User: The target is a heavy-metal-associated domain-containing protein from Pseudomonadota.

Target sequence: MNQTFTVTGMTCGHCEAAIRRALAQLDPAAQVQIDRSQNRVDVAGSQQPREALAAAIRDEGYEVNP

Starting minibinder: SNTEGWSESQIEVAAKALAKAELERVRGSEAGEARRDFSHFLVSLLEDGVDFRDATEERALRFFREHGVEGAEEFARVALRIIREVVQ

Backbone model:
């Protein structure tokens, strides 16, 4: 399934690496696309529920819309 | 030894968990920003091939200053304390 998250607080290049690492630690199969200019993180290929993916991003310190 | 045999990934996960607990307690509404700053420093160590056991307060201070982190001197001490609590 492909899930899209609105994520604010991605203000530098390390943000993308941090989010990718957090999502890979939760689900190594996840395919992650990040667009900082649109505050968007897309996750494909994961069987994790949306709430788990959002929590992993929030735990890195970002705000994630429900 | 307390982290003998741990991968860098396992140390990273443990350090972020401890940082979340510590920073949420002492930073309140700014805890998210502090967690991002801490996580970004860990990423920088991984990208530069620096073992978390070899991280120094001086390296953290340089990183936080270069990235505009307020209170970089105090935060560098906090960041290294957290890392050292995990790796000893």
């Amino acid at each position: 399934m492909n899930q899209t998250f609105t994520v604010t607080g991605m203000t530098c290049g390390h943000c993308e690496a941090a989010i990718r690492r957090a999502l890979a630690q939760l689900d190594p199969a996840a395919q992650v696309q990040i667009d900082r200019s649109q505050n968007r993180v897309d996750v494909a290929g994961s069987q994790q529920p949306r709430e788990a993916l959002a929590a992993a991003i929030r735990d890195e310190g970002y705000e994630v819309n429900p | 030894s307390n982290t003998e045999g741990w991968s860098e990934s396992q140390i990273e996960v443990a350090a972020k968990a401890l940082a979340k607990a510590e920073l949420e307690r002492v930073r309140g509404s700014e805890a998210g920003e502090a967690r991002r700053d801490f996580s970004h420093f860990l990423v920088s160590l991984l990208e530069d091939g620096v073992d978390f056991r070899d991280a120094t307060e001086e390296r953290a201070l340089r990183f936080f200053r270069e990235h505009g982190v307020e209170g970089a001197e105090e935060f560098a001490r906090v960041a290294l304390r957290i890392i050292r609590e995990v790796v000893q």

All structures here are computed models, and the binding outcomes are predicted, not measured.

For the first round, G32A in the binder: good idea or bad idea for binding?

Expert: Good idea; predicted affinity rises sharply. G32, in helix 2, only grazes target E60 and G61, whereas alanine rests against G61. Its methyl probably fills a small gap and steadies the helix. This variant becomes the template.

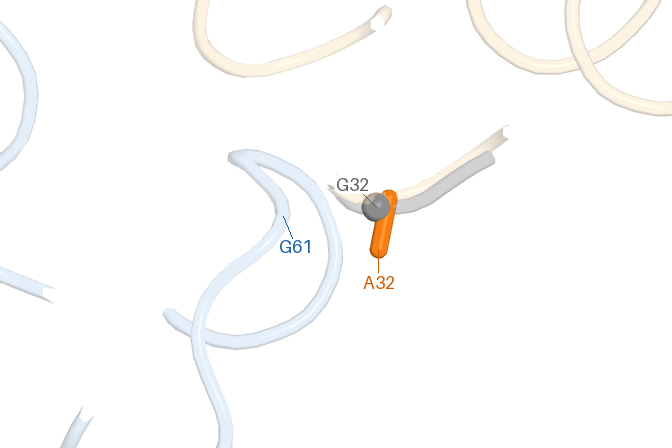
G32A beside target G61, with the old side chain gray, the new one orange and the target blue. The close-ups each come from a single predicted structure, whose polar contacts are dashed; the description keeps to bonds found in a majority of the models.

User: Is the R35L, S39M variant a weaker or stronger partner?

Expert: Much weaker, by prediction. In helix 2, R35 hydrogen-bonds to the backbone of target R58 and D59, and S39 to target E60. Neither greasy replacement can supply those bonds, though the variant's placement is uncertain.

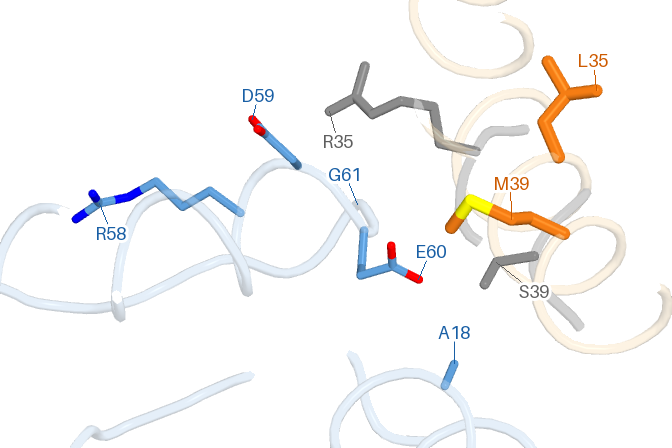
R35L and S39M overlaid on the template pose, near target R58, D59 and E60.

User: If built, would R36G with H40F beat the template?

Expert: Probably not; it is predicted to fall far short. Binder R36 hydrogen-bonds to target G61's backbone, and binder H40 to target Y62. No reliable pose emerges, but both changes remove the groups making those bonds.

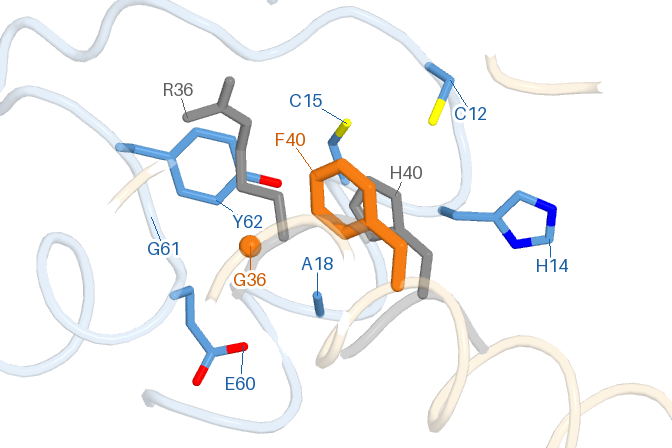
R36G and H40F near target H14, C15, G61 and Y62.

User: Judge K16E: does binding drop?

Expert: Yes, modelled binding drops steeply. K16, in helix 1, forms a salt bridge with target E60 and a hydrogen bond with target Q25. The new contacts are uncertain, but glutamate would likely repel E60.

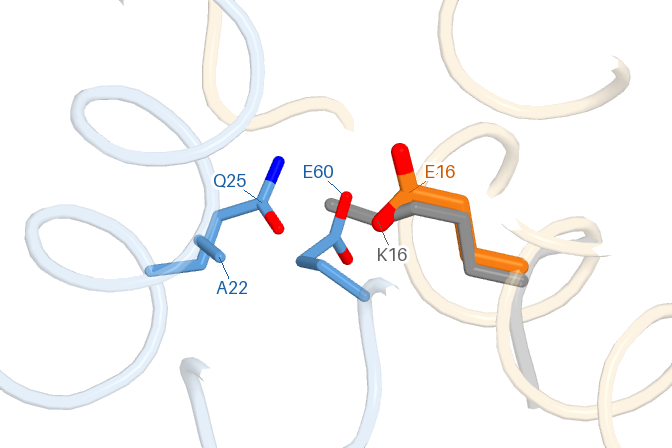
K16E overlaid on the template pose, near target Q25 and E60.

User: R36Q: good idea or bad?

Expert: Bad idea; predicted binding plunges, leaving no dependable pose. Besides its backbone bond, binder R36 lies against target G61 and Y62. Shorter, neutral glutamine probably cannot match that reach.

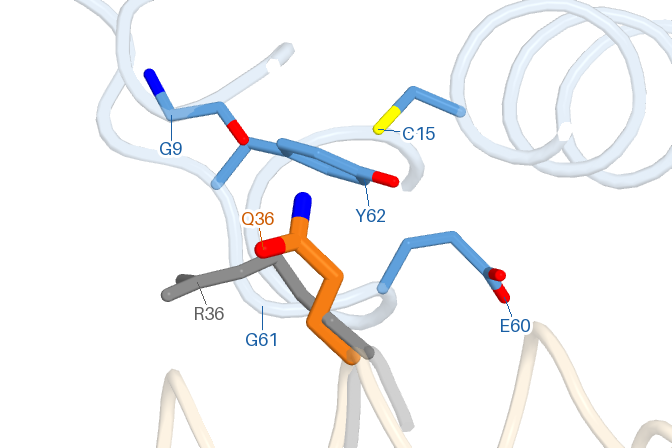
R36Q overlaid on the template pose, near target G61 and Y62.

User: Is E12Q with F63V weaker or stronger?

Expert: Far weaker, the predictions suggest, with the geometry unresolved. Binder E12 pairs with target R21, while F63, in helix 3, leans on target H14. Losing the charge, the ring or both could be responsible.

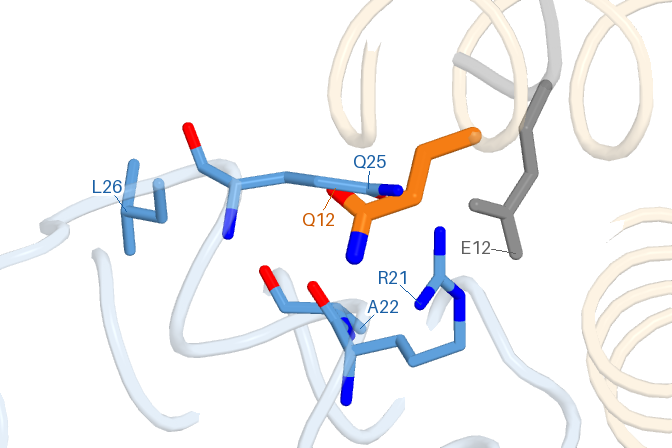
E12Q overlaid on the template pose, near target R21 and Q25.

User: Would H40Y outdo the template?

Expert: Probably not; expected binding is far poorer. Binder H40 nestles against target H14 and C15 while bonding to Y62. Tyrosine may be too bulky there, although the model cannot place this variant confidently.

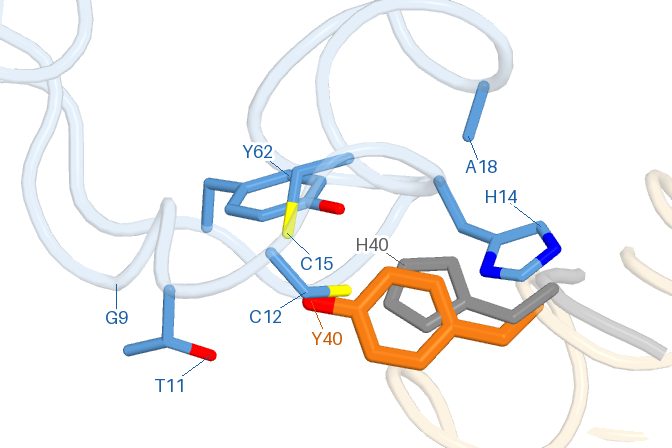
H40Y overlaid on the template pose, near target H14, C15 and Y62.

User: Judge E12Y with H40E: does binding drop?

Expert: Yes, computed binding drops heavily. Binder Y12 still touches target R21 but loses the salt bridge, and neither it nor binder K16 bonds to target Q25. Binder E40 keeps histidine's contacts and adds target C12. Elsewhere, binder R36 loses its bond to target G61, and gains such as a hydrogen bond from binder E47 to target H14 apparently cannot compensate.

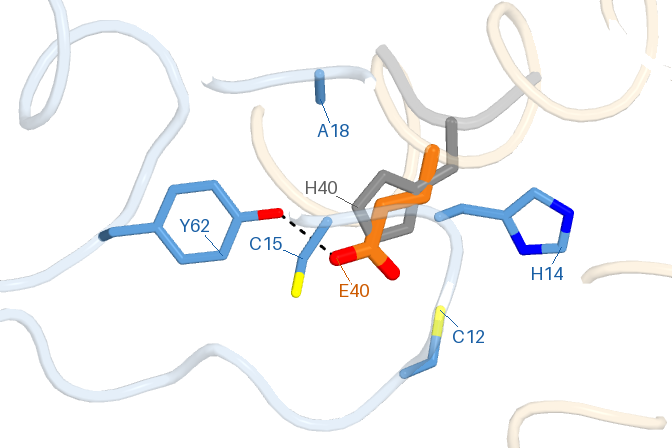
H40E near target C12, H14, C15 and Y62.

User: And E12Y with H40N: good idea or bad?

Expert: Bad idea; predicted affinity falls a long way. The same links to target R21 and Q25 disappear. Binder N40 touches target C12 and H14 but gives up C15 and the Y62 bond, so either change could be costly.

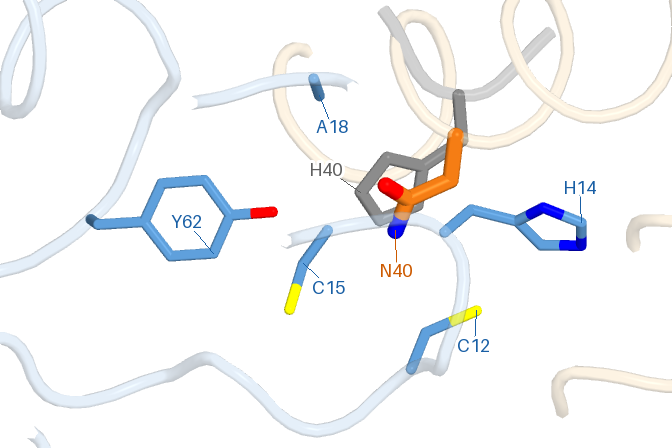
H40N near target C12, H14, C15 and Y62.

User: Does R35P with E47V make a weaker or stronger partner?

Expert: Much weaker in the model, with no trustworthy pose. Binder E47 only brushes target H14 and A17. Proline removes R35's bonds to the target backbone and may kink helix 2, making it the likelier culprit.

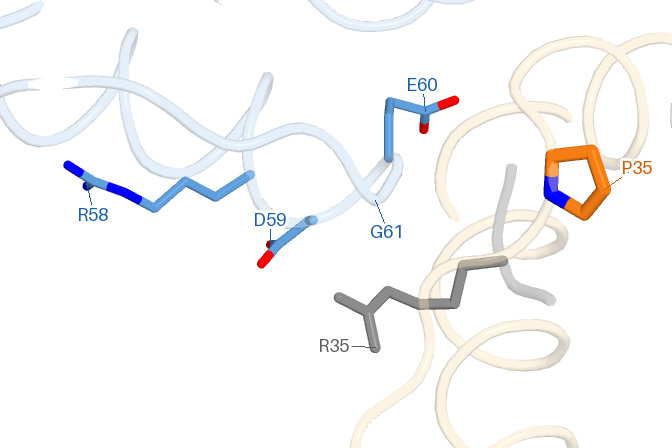
R35P overlaid on the template pose, near target R58, D59 and G61.

User: Assuming E12Y with A32R were built, would it beat the template?

Expert: Probably not; it is expected to trail badly. Its placement is unclear, but tyrosine cannot form the salt bridge to target R21, and arginine may crowd the spot where binder A32 meets target G61.

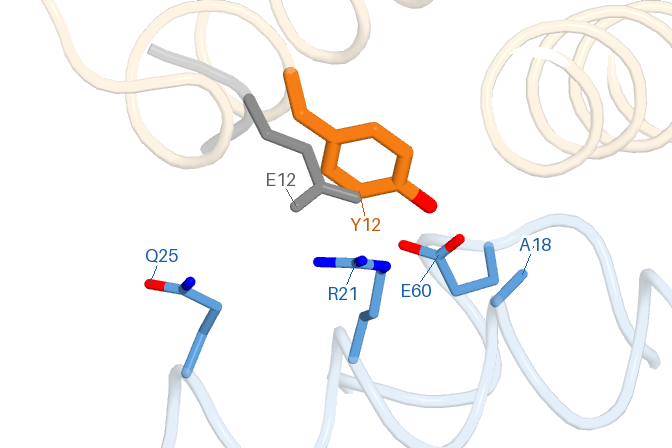
E12Y near target R21 and Q25.

User: Judge S39W with F63N: does binding drop?

Expert: Yes, predicted binding drops sharply, and the new contacts cannot be read. Tryptophan may not fit where little S39 bonds to target E60, and asparagine lacks the ring that F63 sets against target H14.

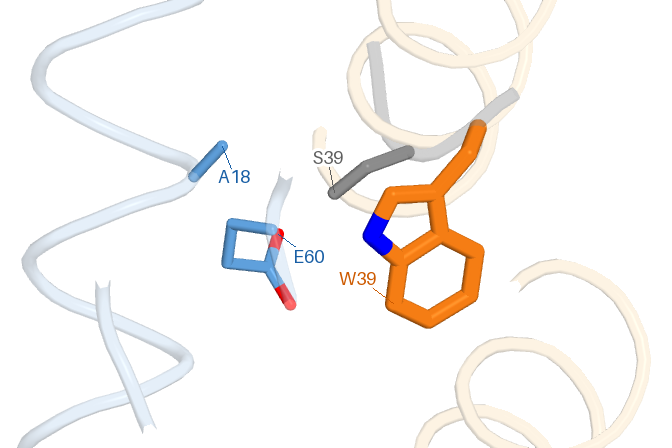
S39W overlaid on the template pose, near target A18 and E60.

User: S9E with L46I: good idea or bad?

Expert: Bad idea; modelled binding is far weaker. Binder S9 skims target R21 and Q25, and binder L46 rests on R21. Isoleucine's branching might disturb that packing, but without a settled pose the contacts offer no clear explanation.

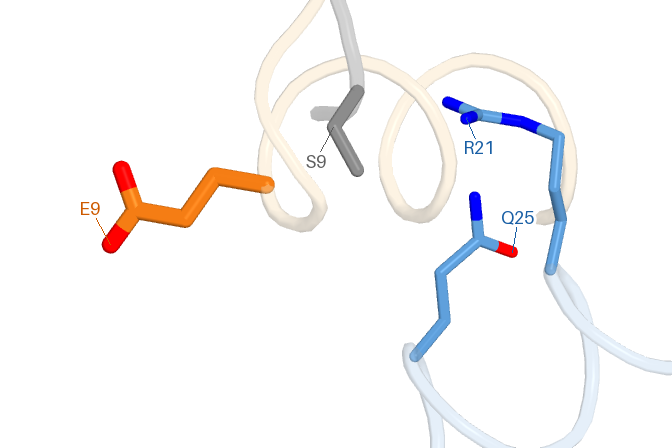
S9E overlaid on the template pose, near target R21 and Q25.

User: Is R27Y with D48E weaker or stronger?

Expert: Stronger, it appears from the predictions. Binder positions 27, in helix 1, and 48, in helix 2, make no lasting target contact before or after, so contacts do not explain the gain. Both changes join the template.

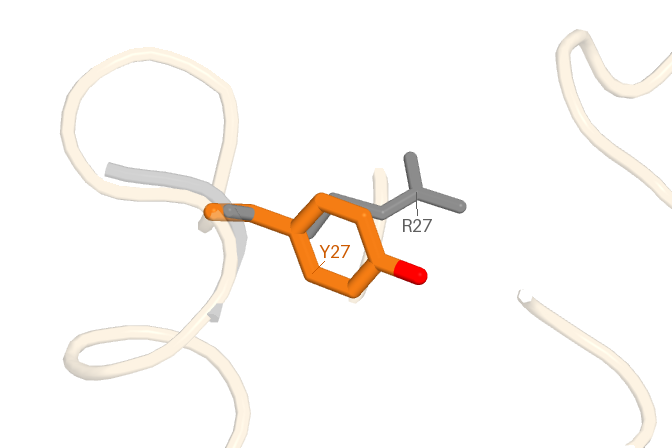
R27Y, with no target residue close enough to draw.

User: Would S9D with E30R beat that template?

Expert: Most likely, yes; predicted binding improves. Where serine hardly reached, D9 in helix 1 forms a salt bridge with target R21, alongside binder E12. Binder H40 also picks up target C12, and binder R35 bonds to target R58's backbone. Loop position 30 has no steady target contact either way, so the bridge is a plausible, unproven cause. Both changes carry forward.

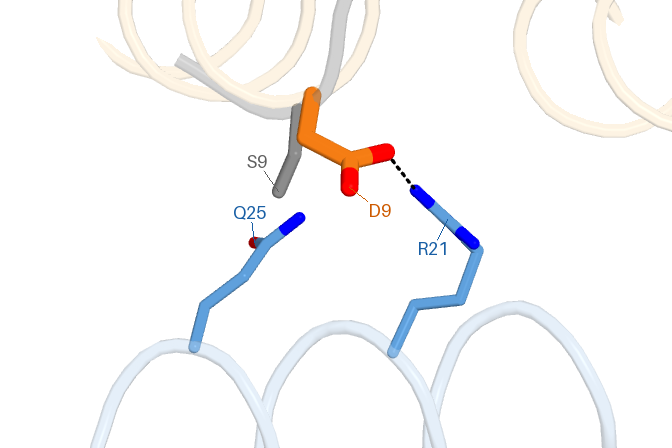
S9D near target R21 and Q25.

User: Judge R35W: does binding drop?

Expert: Yes, it drops greatly in the model, and no clear pose remains. Tryptophan probably cannot reproduce arginine's bonds to the backbone of target R58 and D59, a limitation shared by leucine and proline.

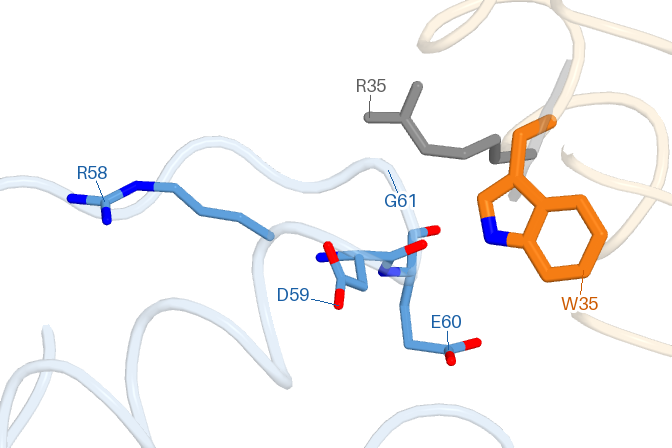
R35W near target R58, D59 and G61.

User: S39M with S44T: good idea or bad?

Expert: Bad idea; computed binding falls steeply. Binder S44 scarcely meets target H14, whereas methionine removes S39's bond to target E60. That loss fits every replacement at 39, though none comes alone and this complex is uncertain.

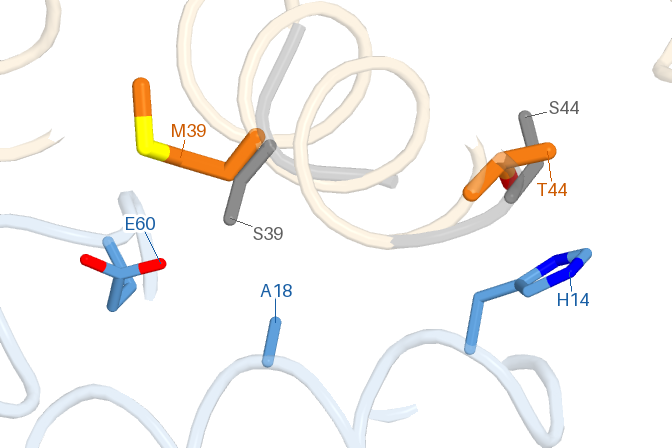
S39M and S44T near target H14, A18 and E60.

User: Is A32M a weaker or stronger partner?

Expert: Weaker, by prediction. Methionine reaches beyond target G61 to Y62 and E63, but binder R35 loses its packing against G61. The site seems to suit a small side chain that leaves its neighbor room.

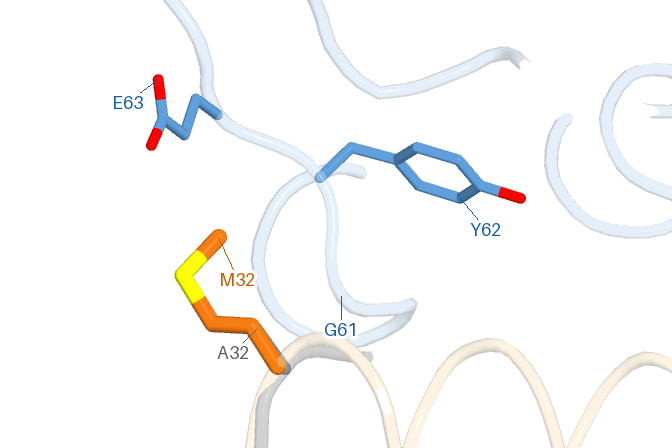
A32M near target G61, Y62 and E63.

User: Which design ranks best overall?

Expert: The one carrying S9D, R27Y, E30R, G32A and D48E, predicted to bind far better than the start.

Its sequence: SNTEGWSEDQIEVAAKALAKAELERVYGSRAAEARRDFSHFLVSLLEEGVDFRDATEERALRFFREHGVEGAEEFARVALRIIREVVQ

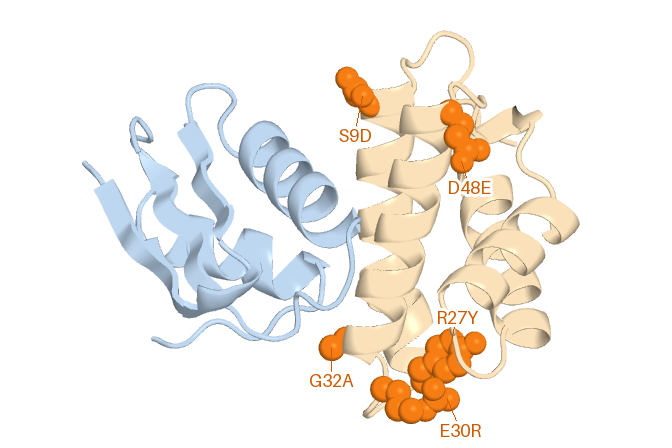
The final complex, target pale blue and binder pale orange, with side chains that differ from the start as orange spheres.

User: What does this target want from a binder?

Expert: The predictions favor complementary charges along helix 1: acidic D9 and E12 facing target R21, and basic K16 and K20 facing target E60 and D59 respectively.

On helix 2, they favor alanine at 32 against target G61, arginines at 35 and 36 to bond with the target backbone, a small polar serine at 39 for target E60, and histidine at 40 for target Y62. Binder V13, V43, L46, F63 and H67 supply the surrounding packing, on target Q25, A18, R21 and especially H14.

Single changes support the choices at binder positions 16, 32, 35, 36 and 40; the rest lean on paired changes or contacts alone. The predictions argue against reversing the charge at 16, adding bulk at 32 or 40, and trading salt bridges or hydrogen bonds for extra packing.